# Side-chain changes in a minibinder against a Cyclobacterium response regulator

The binder covers a surface formed by a helix near the target's N-terminus and a loop that leads into a helix near its C-terminus. The target is a response regulator transcription factor from Cyclobacterium, possibly a single domain of it, and the binder is a helical protein of 72 residues. All structures and binding effects described here are computed, and none is measured.

Target sequence: MKSGYRLFAIDDEPSVLLIIQHYFKEKFDVKVFSKPADAIAVMHEGNLPDIIICDLNMPDINGSEFVEFIRSSGFFAEIPLIVLSATESSEKKIDILNLGADDFMVKPFNPKELEARINSILRRSGKLAMESING

Starting binder: SILERAARGEELTAAEIRQGFKDLVELMRRGSKSPEAVARREEILRRLFEQYVAWADRVPPGERPGPFLSLQ

Co-folded model of the target and the binder:
Amino acid sequence: MKSGYRLFAIDDEPSVLLIIQHYFKEKFDVKVFSKPADAIAVMHEGNLPDIIICDLNMPDINGSEFVEFIRSSGFFAEIPLIVLSATESSEKKIDILNLGADDFMVKPFNPKELEARINSILRRSGKLAMESING
Amino acid sequence: SILERAARGEELTAAEIRQGFKDLVELMRRGSKSPEAVARREEILRRLFEQYVAWADRVPPGERPGPFLSLQ
């Protein structure tokens, strides 16, 4: 059953978008973007997500730049963000978390684990009621 | 092909699953829009995804995720 929450996934690798879209299509209102600029344009039109899943390594606007943009935007600053990375780098991970990303995962990922992290973040941000935990 | 093997339910390696998703993306871009072709690609996607999740379940994150994997 769909939660009613909107999920944006941004990744220049179409296979990743296909996996996210397929797993989450019955759980979220999923919109996928191959370019962060397209997601930003949609957000400026007033179509805001409840959570963003964003790739770290993208050619035009990388994930670090995207996180910085979102967190420095007055209207978008509170949107939860998870960053995905093809490789693990302590320096990059620390940088991205310090810029304000809520979580970081390495690809390939288990979609069930991604879902659990999304739900945890939404609970902390006040978007999911604590009553779902009770029952 | 990997996609035909997936459609038959044959077991795929992790590398073959990854390549299968890439092949499927390409087929979705160039392929026929007929209802039959769309349905076949949806069945292949379902089978590839089932194997992907099964693989991911067998290779879980560590019993205790490192600090870089969780902020809870």

At the start, binder helices 2 and 3 lie against the target's P14, L18, I19, H22 and Y23. Helix 3 also reaches the target's P108 to K112, where binder D57 forms a hydrogen bond with N110 and a salt bridge with K112. Each variant makes one change to the running best, initially the starting binder, and is compared with it.

## E42R

Binder E42, in helix 3, has no lasting contact with the target. Grafting E42R onto the running best is predicted to loosen its grip greatly. The variant cannot be placed reliably on the target. The contacts do not explain this, although reversing the charge might disturb the binder's own electrostatics.

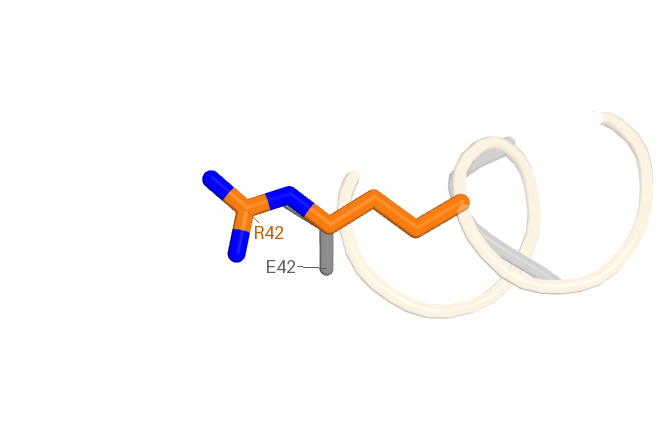
E42R, with the old side chain in gray and the new one in orange; target residues, blue in the close-ups, are too distant to appear here. Only one of the repeated predictions is pictured each time, with dashes for its possible hydrogen bonds; the description keeps to bonds found in a majority of the models.

## L45M

Binder L45, in helix 3, rests against the target's L18 and H22. L45M severely impairs modelled binding. Methionine reaches the same residues, but the binder shifts, and its R64 gains a hydrogen bond to the backbone of target P108. The longer, flexible chain may seat the helix less well than leucine does.

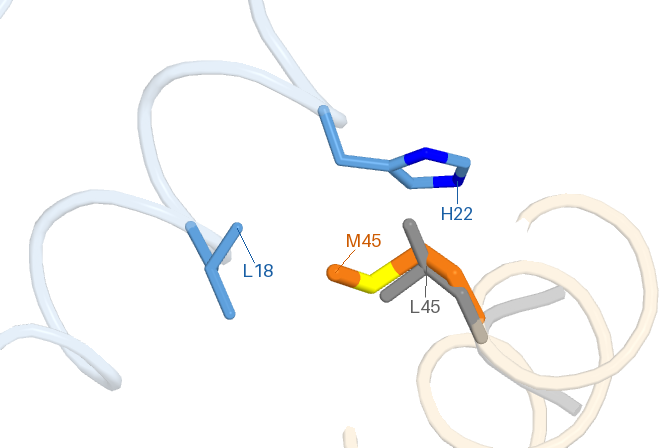
L45M with target L18 and H22.

## L45F

L45F puts an aromatic ring in place of the same leucine beside target L18 and H22. Following this change, predicted binding is sharply reduced. No dependable binding arrangement emerges, perhaps because the rigid ring is too bulky for this spot.

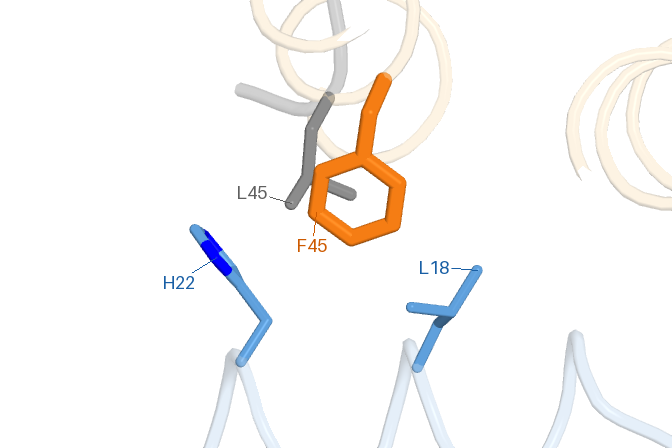
L45F with target L18 and H22.

## F49M

Binder F49, one turn further along helix 3, contacts the target's I19, H22, Y23 and P111. F49M is predicted to strengthen binding and is carried into the running best. Methionine keeps I19, H22 and Y23 and gives up P111, while the binder shifts so that its V53 meets P111 and K112. A pliable hydrophobic chain probably lets the helix settle where the ring held it off.

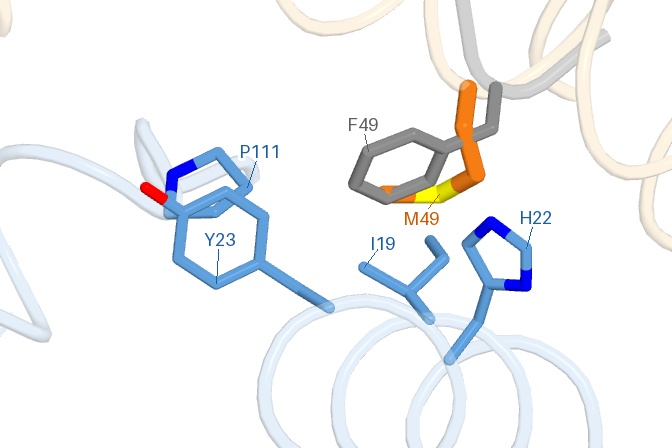
F49M with target I19, H22, Y23 and P111.

## A56V

Binder A56, in helix 3, sits against N110 in the target's loop. Adding A56V to the running best leaves its computed grip essentially unchanged. Valine still meets N110, and binder V53 loses its contact with target K112. The extra bulk finds no new partner in this setting, and the change is not kept.

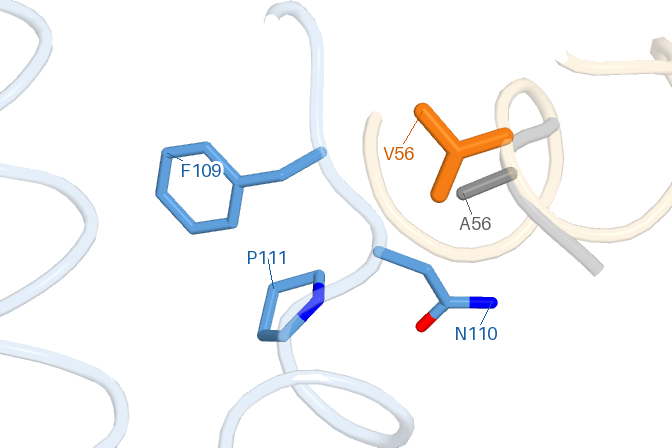
A56V with target F109, N110 and P111.

## F21Y

Binder F21, in helix 2, lies against target I19. F21Y heavily impairs predicted binding, and the position of the binder becomes uncertain. Tyrosine adds only a hydroxyl, which may be costly to bury in a tight, nonpolar spot.

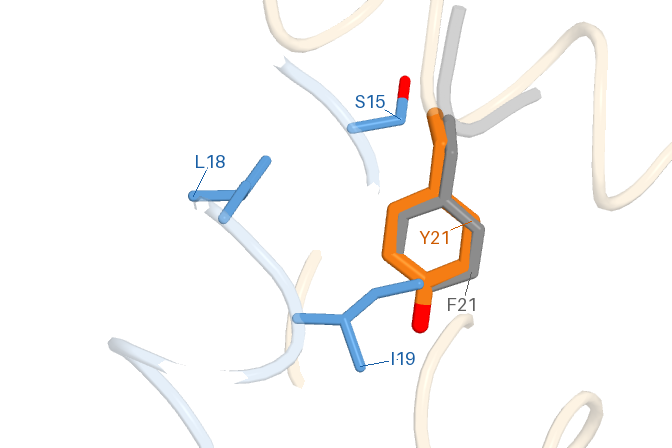
F21Y with target S15, L18 and I19.

## L45I

L45I replaces the binder leucine that touches target L18 and H22 with its isomer. With this change, modelled binding is reduced. Isoleucine keeps H22 but loses L18, plausibly because branching next to the backbone puts its bulk in a different place. Alongside the methionine and phenylalanine variants, this suggests that position 45 depends on shape as well as hydrophobicity.

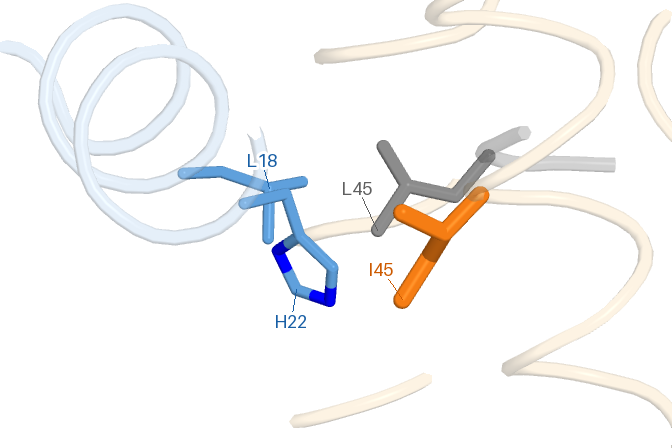
L45I with target L18 and H22.

## R64S

Binder R64, in helix 4, leans on target P108. R64S is predicted to leave binding about the same, so arginine stays. Serine only grazes target V106 and P108, which suggests that the arginine contributes little in this background.

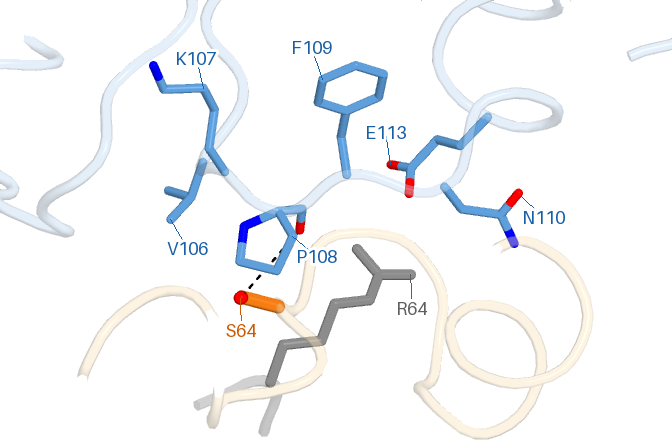
R64S with the target stretch from V106 to N110, and E113.

## A56E

A56E introduces a charge where the binder's alanine meets target N110. Grafted onto the running best, it is expected to weaken the grip drastically. The variant has no well-defined placement. A carboxylate pressed against the loop may lose its water without finding a partner, and it could also repel the binder's neighboring D57.

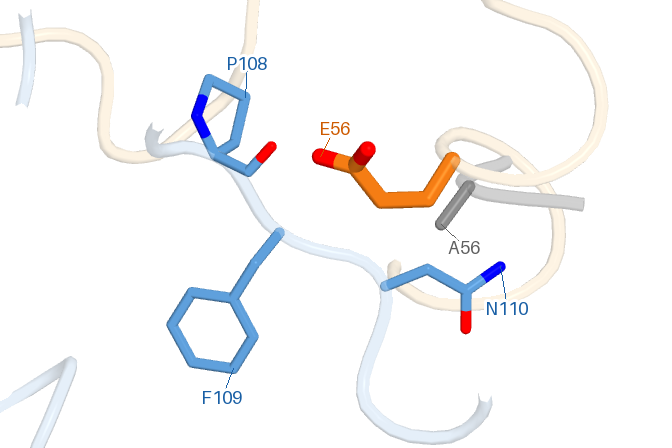
A56E with target P108, F109 and N110.

## P65M

Binder P65, in helix 4, only brushes target P108. P65M improves predicted binding and joins F49M in the running best. Methionine reaches the target's A86 and V106, so the gain likely comes from covering nonpolar surface beyond the reach of proline. Removing proline may also relax the local backbone.

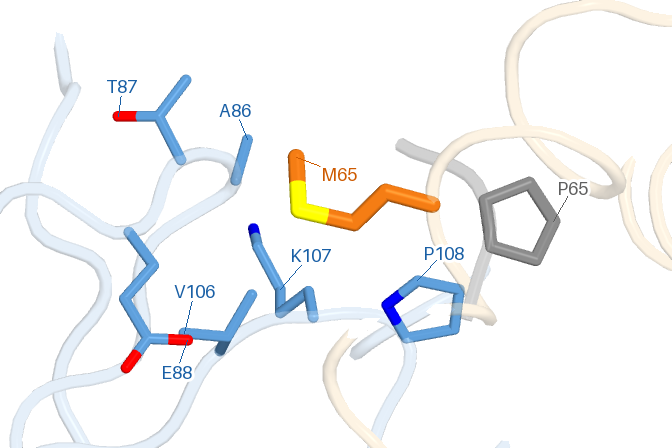
P65M with target A86 to E88 and V106 to P108.

## A56V in the presence of M65

Binder A56, which contacts target N110, is again changed to valine, now in a binder carrying M65. Computed binding is enhanced, and V56 enters the running best. Valine touches target F109 as well as N110, although binder M65 loses V106. The same change was neutral before, so M65 may position the binder such that valine can fit against the loop.

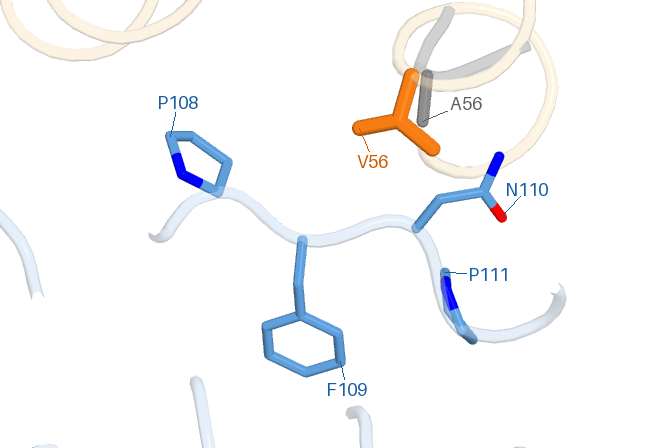
A56V with target P108, F109, N110 and P111.

## Y52L

Binder Y52, in helix 3, contacts the target's I19, P108 and P111 and forms a hydrogen bond with the backbone of F109. Y52L is predicted to weaken binding greatly. Leucine makes only glancing contact with I19, P108 and F109 and cannot supply the hydrogen bond.

The neighboring contacts also rearrange. Binder V53 trades P111 and K112 for N110, V56 gains P108, and D57 loses its salt bridge with K112. Tyrosine appears to anchor the helix across both halves of the site, although this variant does not separate the role of the ring from that of the hydroxyl.

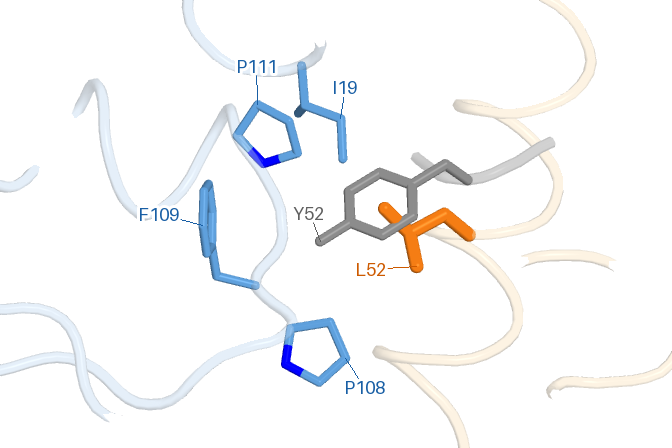
Y52L with target I19, P108, F109 and P111.

## V56G

Binder V56 lies against target F109 and N110. Removing its side chain with V56G loosens the modelled grip substantially. Glycine forms a backbone hydrogen bond to N110 and binder D57 gains contact with K112, but Y52 and R64 both lose target P108. The missing bulk probably lets the binder slip along the loop, and glycine may also destabilize helix 3.

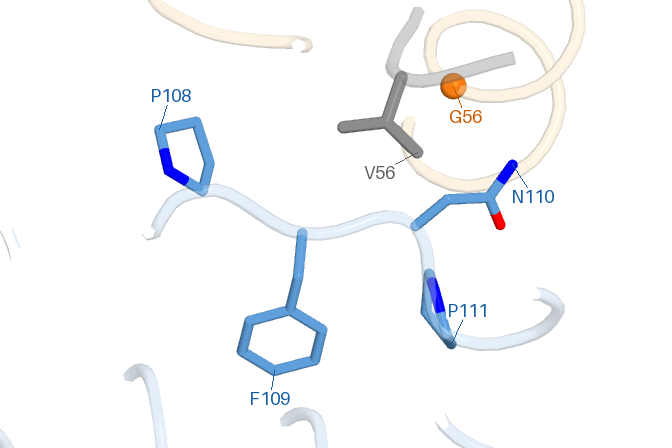
V56G with target P108, F109, N110 and P111.

## F68L

Binder F68, in helix 4, touches target K93 in the starting complex but now rests on P108. F68L impairs predicted binding. Leucine holds no persistent target contact, and binder V53 loses K112. Aromatic rings often sit well against proline, and the smaller side chain seems unable to bridge the gap.

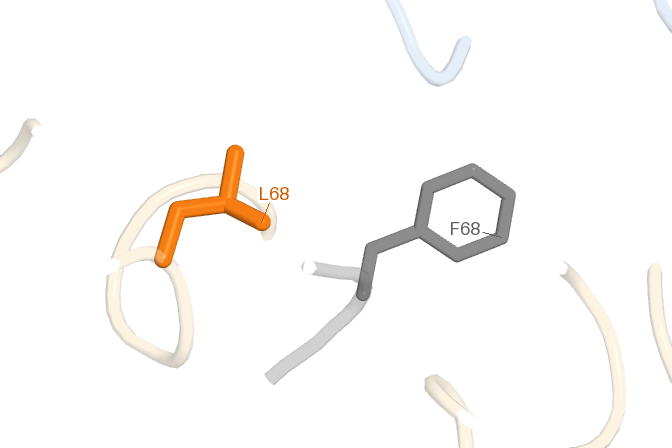
F68L, with the old binder superimposed on the new pose and no target residue near enough to show.

## R64K

In the current running best, binder R64 both touches target P108 and donates a hydrogen bond to its backbone. Following R64K, computed binding is strongly reduced. Lysine keeps the charge but makes no stable contact, which points to the reach and hydrogen bonding of the guanidinium group. Serine was tolerated before M65 and V56 were present, when that hydrogen bond was not seen, so the need for arginine may depend on the background.

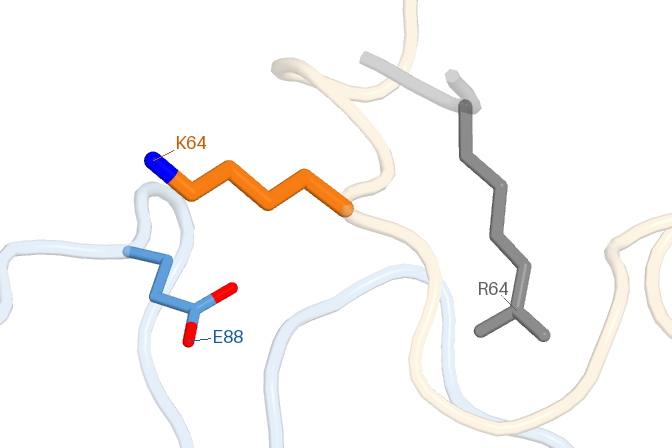
R64K with target E88, the old binder being superimposed on the new pose.

## R46K

Binder R46, in helix 3, just skims target H22. R46K is predicted to have little or no effect on binding and is not kept. Lysine skims H22 in the same way, consistent with a peripheral position where either long, basic side chain serves.

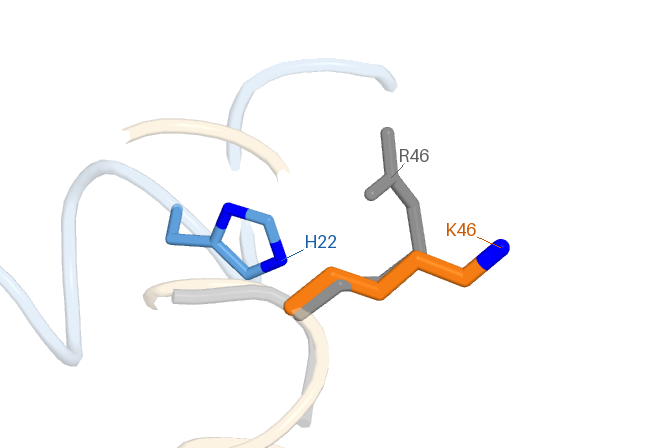
R46K with target H22.

## The resulting design

The best design carries F49M, P65M and A56V. It is predicted to bind far better than the starting binder, and its interface is modelled with confidence.

Final binder: SILERAARGEELTAAEIRQGFKDLVELMRRGSKSPEAVARREEILRRLMEQYVAWVDRVPPGERMGPFLSLQ

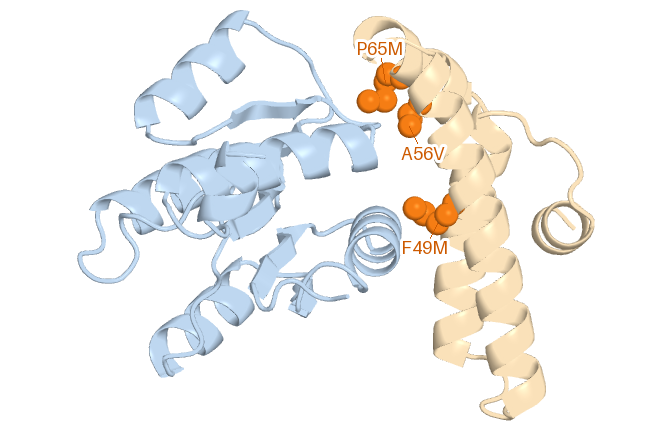
The final complex, with the target in pale blue, the binder in pale orange and the side chains that differ from the start as orange spheres.

## What this target wants from a binder

Along the target's N-terminal helix, the predictions favor closely fitted hydrophobic side chains: binder F21 against I19, L45 against L18 and H22, and a flexible M49 against I19, H22 and Y23. Binder L24, V25 and M28 complete this patch on L18 and P14, but are not varied here.

At the target's loop, the predictions favor Y52, which links I19 to P108 and P111 and bonds to the F109 backbone. They also favor M65 reaching A86 and, with it, a compact, nonpolar V56 against F109 and N110. In that setting, target P108 is best served by an aromatic F68 and a hydrogen-bonding R64. Binder V53, W55 and D57 add further contacts, including the salt bridge to K112, though their importance is not tested directly.

The predictions disfavor a hydroxyl on the ring at binder position 21, other hydrophobic shapes tried at 45, leucine at 52 or 68, glutamate or glycine at 56, and lysine at 64. Arginine at 42 is also disfavored, even though the original glutamate has no steady target contact. Because the effect of A56V depends on its background, a neutral change can be worth revisiting once another part of the interface has changed.